The target was flavodoxin, a small bacterial protein that carries electrons on a flavin cofactor. The site lay along a β-strand and the helical surface and loop beside it, and the binder was a nanobody. All structures and outcomes described here are a model's predictions and have not been checked by experiment.

Target sequence: MGKVLVLYHSASGNTATMARLVAEGAGLIPGTEVRLREVDVASPEDVHWCDGLAVGSPTNMGVLSWKMKRFWDEAMFDYWGKVACAFSSSGGWGGGSEIACQSLQMVLMNFGFLVFGVTDYAGKMTTCHYGAVAAREPRDGEVQGSVQAVGAAAGRVGGGRGRRPEGPAPARQAGIGDAAGVTTDYFFG

Starting nanobody: QVQLVETGGGLVQAGGSLRLSCAASGNTSNIIKNGWYRQAPGKQRELVAAITSDGSTDYADSVQGRFTISRDNAKNAVYLQMNSLTPEDTAVYFCNAEVLYGGNPDRIDFYWGQGTQVTVSS

Residues are numbered sequentially along each chain, without an antibody numbering scheme. The nanobody's CDR3 loop ran alongside the target strand, with binder Phe110, Ile108 and Asp106 forming backbone hydrogen bonds to target Val34, Leu36 and Glu38, respectively. Binder Glu98 and Asp109 formed salt bridges with target Arg20 and Arg37, while framework residues rested against target Gly27 and Leu28. Each design was built on the best one so far, the current lead, which at first was the starting nanobody.

The first design combined Tyr101Phe with Ile108Leu, and one would expect it to bind more weakly than the current lead. Binder Tyr101 had only grazed target Arg37, whereas Ile108 had lain against Leu36 and made backbone-mediated hydrogen bonds to Leu36 and Arg37. The variant could not be placed reliably, so neither mutation could be singled out.

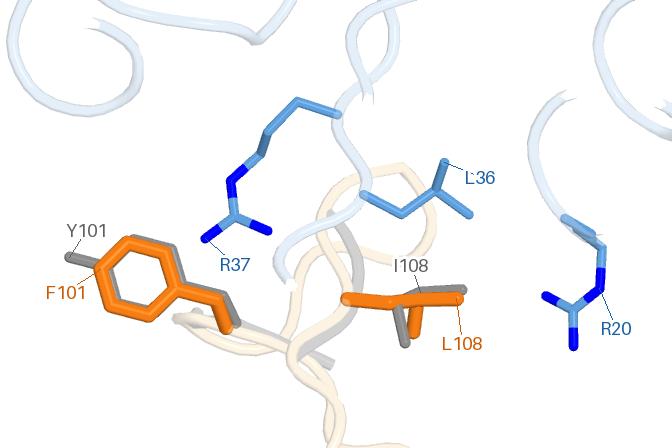
Ile108Leu and Tyr101Phe near target Arg20, Leu36 and Arg37, with old side chains gray, new ones orange and target residues blue. The close-ups each come from a single predicted structure, whose polar contacts are dashed; the discussion ignores those that don't recur across predictions.

Pairing Tyr101Phe with Ile108Val made the predicted interaction weaker than the current lead's. Valine keeps the β-branching that suits isoleucine to a strand, but offers less surface to target Leu36. The binding mode was again uncertain, and the shared Tyr101Phe could have accounted for both results.

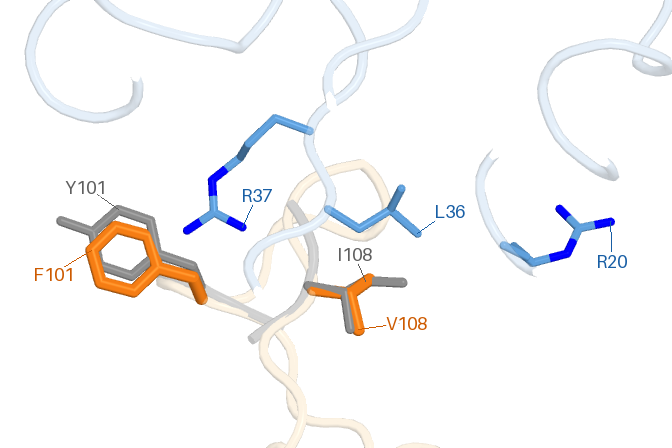
Ile108Val and Tyr101Phe with target Arg20, Leu36 and Arg37.

Introducing Asp109Val gave looser modelled binding than the current lead. Binder Asp109 had formed a salt bridge with target Arg37, and no dependable pose emerged with valine. The likely cost was leaving that arginine without a polar partner.

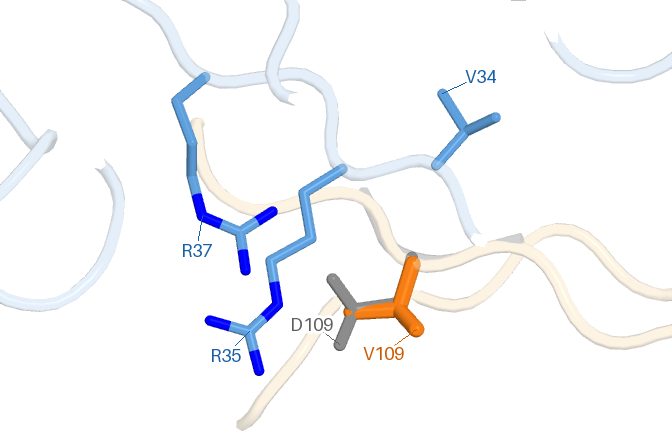
Asp109Val overlaid on the earlier pose, with target Val34, Arg35 and Arg37.

Against the current lead, Glu98Asp with Asp109Ser likely lost on binding. The original residues had formed salt bridges with target Arg20 and Arg37. Aspartate reaches less far than glutamate and serine has no charge, so both bridges may have suffered, although the variant's pose was too uncertain to tell.

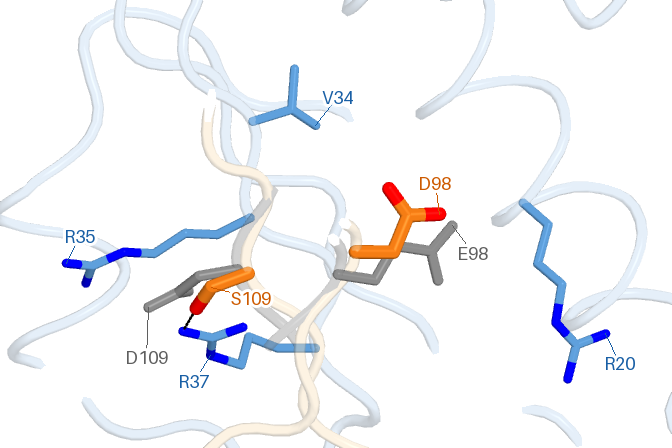
Asp109Ser and Glu98Asp with target Arg20, Val34, Arg35 and Arg37.

The design carrying Arg107Asp and Ile108Trp was expected to bind more weakly than the current lead. Binder Arg107 had bridged to target Asp46 and touched Val41, but also lay against the like-charged Arg37. Reversing its charge would trade one repulsion for another, while tryptophan might crowd target Leu36. With no trustworthy pose, these explanations could not be separated.

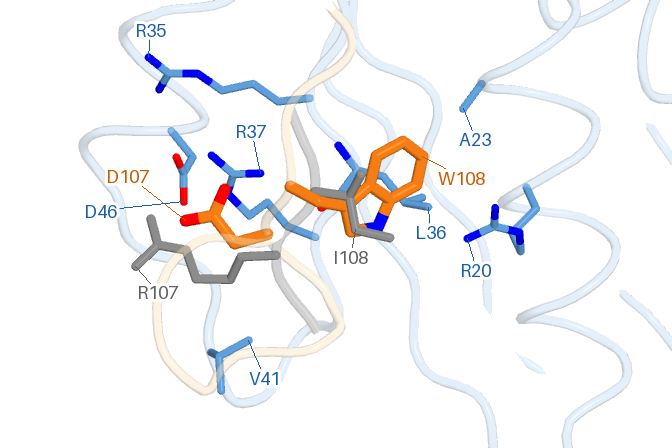
Ile108Trp and Arg107Asp overlaid on the earlier pose, with target Arg20, Ala23, Arg35, Leu36, Arg37, Val41 and Asp46.

Relative to the current lead, Lys33Trp with Phe110Leu weakened the predicted interaction. Replacing Lys33 in the binder's CDR1 removed a positive charge near target Arg20, but Phe110Leu also took away the ring that had covered target Ala23 and Val34. The model found no convincing arrangement, and either mutation could have been responsible.

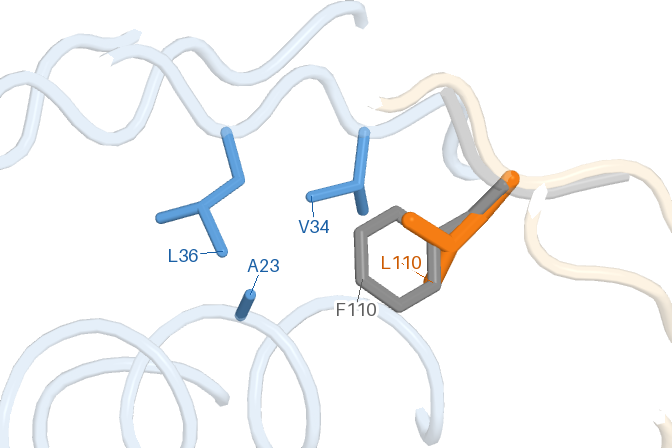
Phe110Leu overlaid on the earlier pose, with target Ala23, Val34 and Leu36.

With Arg107Ala, the model showed much tighter binding than for the current lead. Alanine gave up the salt bridge to target Asp46 and the contact with Val41, yet still touched Arg37 without bringing a positive charge to it. Binder Tyr101 now settled against Arg37, and Asp106 against Val41. Relief of repulsion and crowding apparently outweighed the lost bridge, showing why a residue's costs matter as much as its bonds. This design became the current lead.

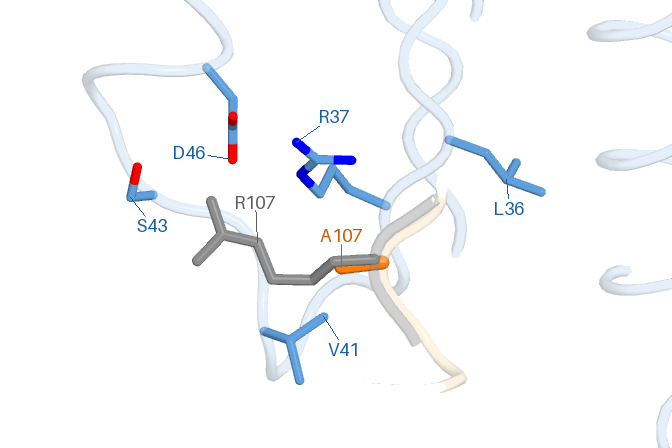
Arg107Ala with target Leu36, Arg37, Val41, Ser43 and Asp46.

Asp106Lys likely won on binding against the current lead. Binder Asp106 had held a negative charge close to target Glu38. Lysine kept the backbone hydrogen bond to Glu38 and the packing against Glu38 and Val41. No new salt bridge appeared, so the gain probably came from ending the repulsion. The current lead now carried both Arg107Ala and Asp106Lys.

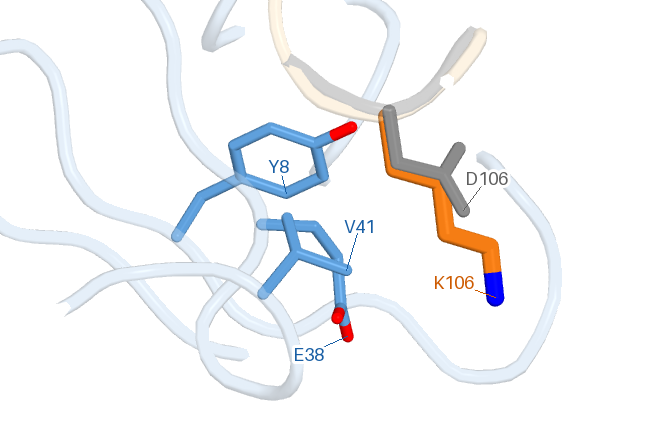
Asp106Lys with target Tyr8, Glu38 and Val41.

One would expect Ile108Asp with Phe110Tyr to bind far more weakly than the current lead. Binder Ile108 had lain against target Leu36, and Phe110 by now reached Ala23, Val34 and Leu36. The variant had no reliable placement. A carboxylate is costly to bury against leucine, which made aspartate a suspect, though this pair alone could not establish that.

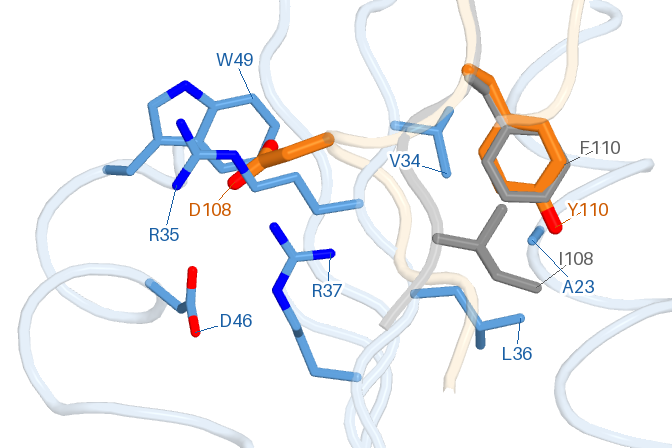
Ile108Asp and Phe110Tyr overlaid on the earlier pose, with target Ala23, Val34, Arg35, Leu36, Arg37, Asp46 and Trp49.

Together, Lys106Trp and Ile108Tyr made the predicted interaction much weaker than the current lead's. Both binder positions had paired with the target backbone, at Glu38 and Leu36, and the variant's binding mode was unresolved. Large rings may have obstructed the close approach that strand pairing requires, but neither was tested alone.

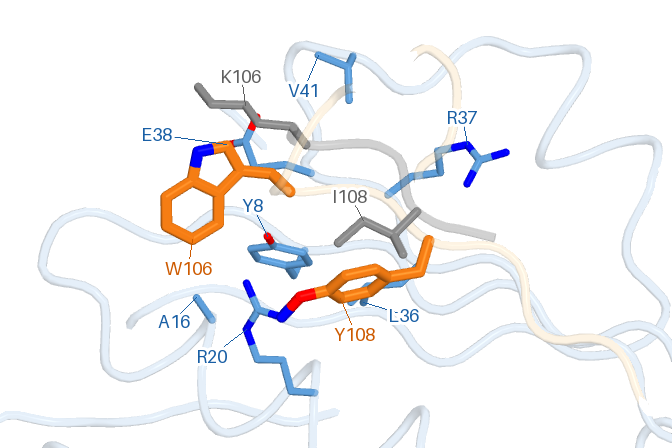
Lys106Trp and Ile108Tyr with target Tyr8, Ala16, Arg20, Leu36, Arg37, Glu38 and Val41.

Introducing Phe110Tyr by itself left modelled binding about level with the current lead. Tyrosine preserved the packing on target Ala23 and Val34 and the backbone hydrogen bond to Val34, though it no longer touched Leu36. The mutation was not kept, but its tolerance pointed to Ile108Asp as the main source of the earlier loss.

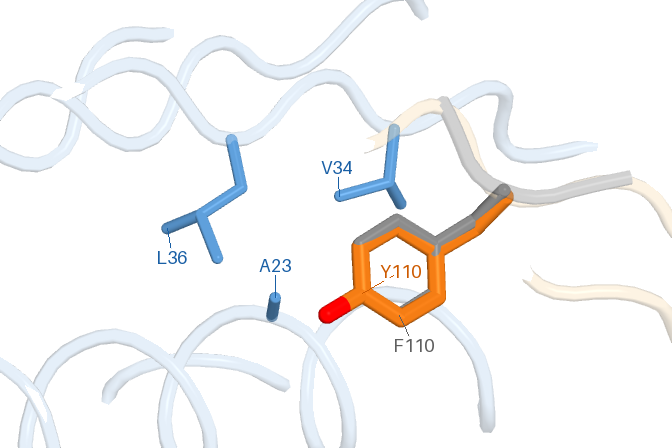
Phe110Tyr with target Ala23, Val34 and Leu36.

Against the current lead, Tyr101Ile with Phe110Trp likely won on binding. Isoleucine only brushed target Arg37, where tyrosine had rested against it. Tryptophan kept phenylalanine's contacts with target Ala23, Val34 and Leu36, including the backbone bond to Val34. Its broader ring may have covered that patch better, but the contacts did not explain the gain, and neither mutation was isolated. Both entered the current lead.

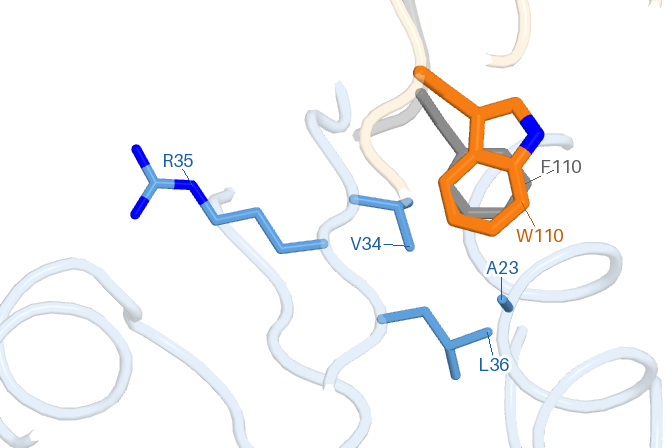
Phe110Trp with target Ala23, Val34, Arg35 and Leu36.

The Asp109Asn design was expected to bind about as tightly as the current lead. Binder Asp109 had leaned on target Arg35 while bridging to Arg37. Asparagine retained the Arg35 contact and hydrogen-bonded to Arg37, and binder Arg45 gained a contact with target Pro30. A neutral polar group of similar shape seemed sufficient here, although the current lead kept its aspartate.

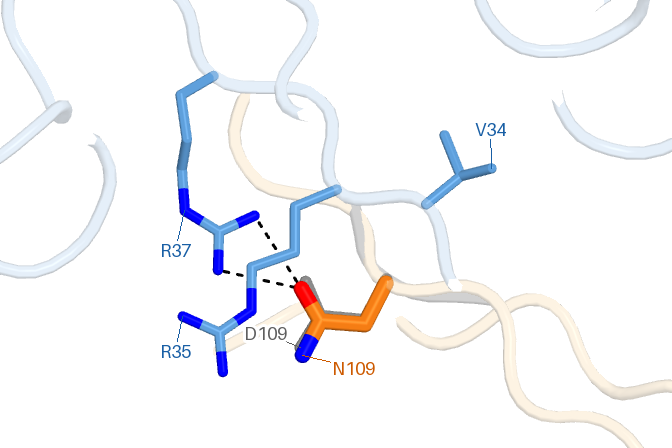
Asp109Asn with target Val34, Arg35 and Arg37.

Relative to the current lead, Asp109Ser with Trp110Phe made the predicted interaction weaker. Serine hydrogen-bonded to target Arg37 but no longer lay against Arg35. Phenylalanine held on to target Ala23 and Val34 but lost Leu36. Both smaller side chains gave up packing, so either or both could have caused the decline.

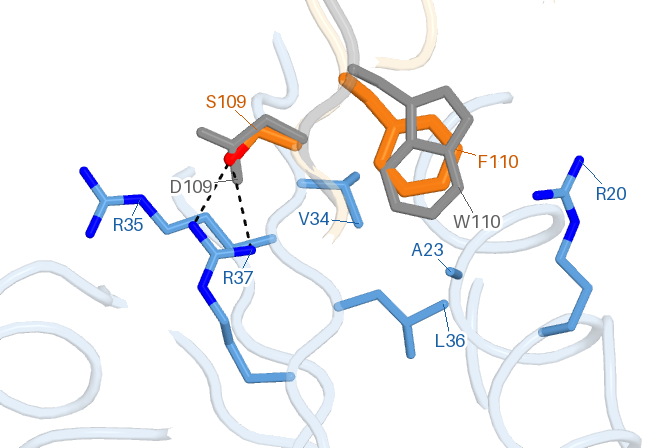
Trp110Phe and Asp109Ser with target Arg20, Ala23, Val34, Arg35, Leu36 and Arg37.

With Asn104Tyr, the model showed looser binding than for the current lead. Binder Asn104 had only skimmed target Val41, and tyrosine found no lasting partner, although binder Arg45 picked up target Pro30. These contacts hardly explained the loss. Asparagine often suits tight turns, so the loop's own shape may have been disturbed.

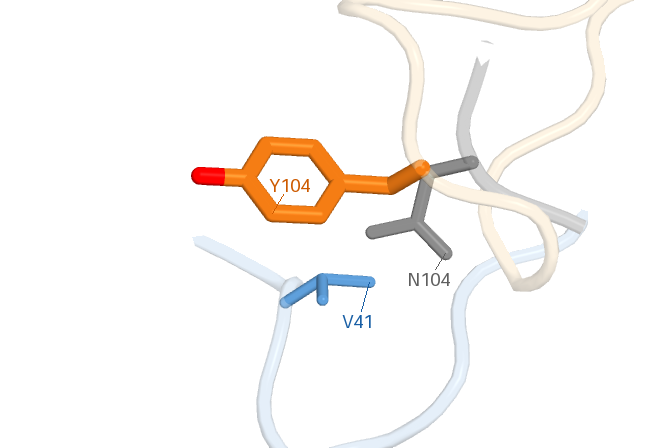
Asn104Tyr with target Val41.

Trp110Arg likely lost heavily on binding against the current lead. Binder Trp110 had covered target Ala23, Val34 and Leu36, and the arginine variant could not be positioned with confidence. A flexible, charged side chain was presumably a poor match for a nonpolar patch that had accommodated all three aromatic residues.

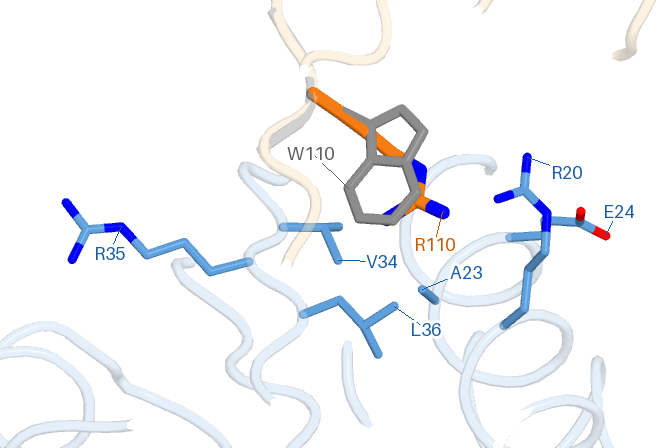
Trp110Arg overlaid on the earlier pose, with target Arg20, Ala23, Glu24, Val34, Arg35 and Leu36.

One would expect Ala107Leu to bind far more weakly than the current lead. Binder Ala107 had fitted against target Arg37, whereas leucine yielded no credible pose. Since leucine is uncharged, this suggested that alanine's advantage over the original arginine involved size as well as charge.

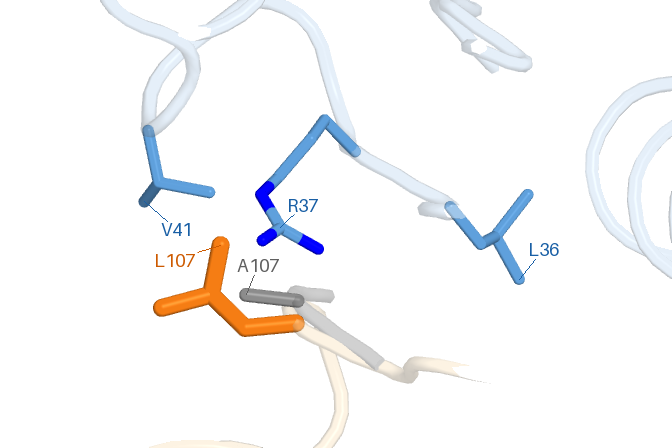
Ala107Leu with target Leu36, Arg37 and Val41.

Asp109Gly made the predicted interaction much weaker than the current lead's. The packing on target Arg35 and the salt bridge to Arg37 disappeared, leaving only glancing contacts with Val34 and Arg37. Glycine also frees the backbone, which may have loosened the binder strand between Ile108 and Trp110.

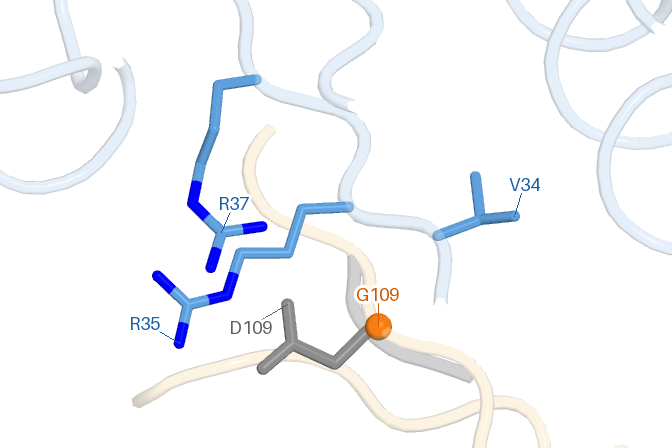
Asp109Gly with target Val34, Arg35 and Arg37.

The best design overall carried Tyr101Ile, Asp106Lys, Arg107Ala and Phe110Trp. It was predicted to bind far better than the starting nanobody, with a confidently modelled interface.

Final nanobody: QVQLVETGGGLVQAGGSLRLSCAASGNTSNIIKNGWYRQAPGKQRELVAAITSDGSTDYADSVQGRFTISRDNAKNAVYLQMNSLTPEDTAVYFCNAEVLIGGNPKAIDWYWGQGTQVTVSS

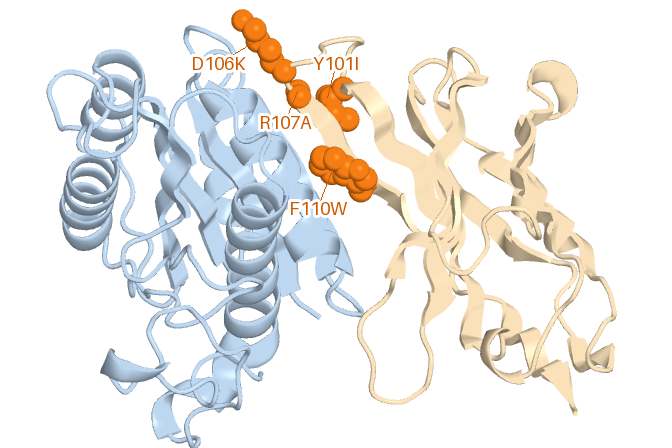
The whole final complex, with the target pale blue, the binder pale orange and side chains that differ from the start shown as orange spheres.

For this target, the predictions favored a CDR3 strand whose positions 106, 108 and 110 paired with the backbone of target Glu38, Leu36 and Val34. Binder position 106 did better with lysine than with an acid beside Glu38, and position 107 did best with a small, neutral alanine against Arg37. Position 108 favored isoleucine against Leu36, although every replacement came with another mutation. Position 109 called for aspartate or asparagine, able to lie along Arg35 and bond to Arg37. Position 110 suited an aromatic ring over Ala23, Val34 and Leu36, with tryptophan arriving in the best design alongside Ile101.

Around this core, binder Glu98 retained its bridge to target Arg20, and framework residues Tyr37, Gln39 and Arg45 rested on the target's Leu28 and Pro30. The predictions argued against like charges facing target Arg37 or Glu38. In the binder, they disfavored bulk at 107, charge at the nonpolar positions 108 and 110, valine or glycine at 109, and tyrosine in place of Asn104.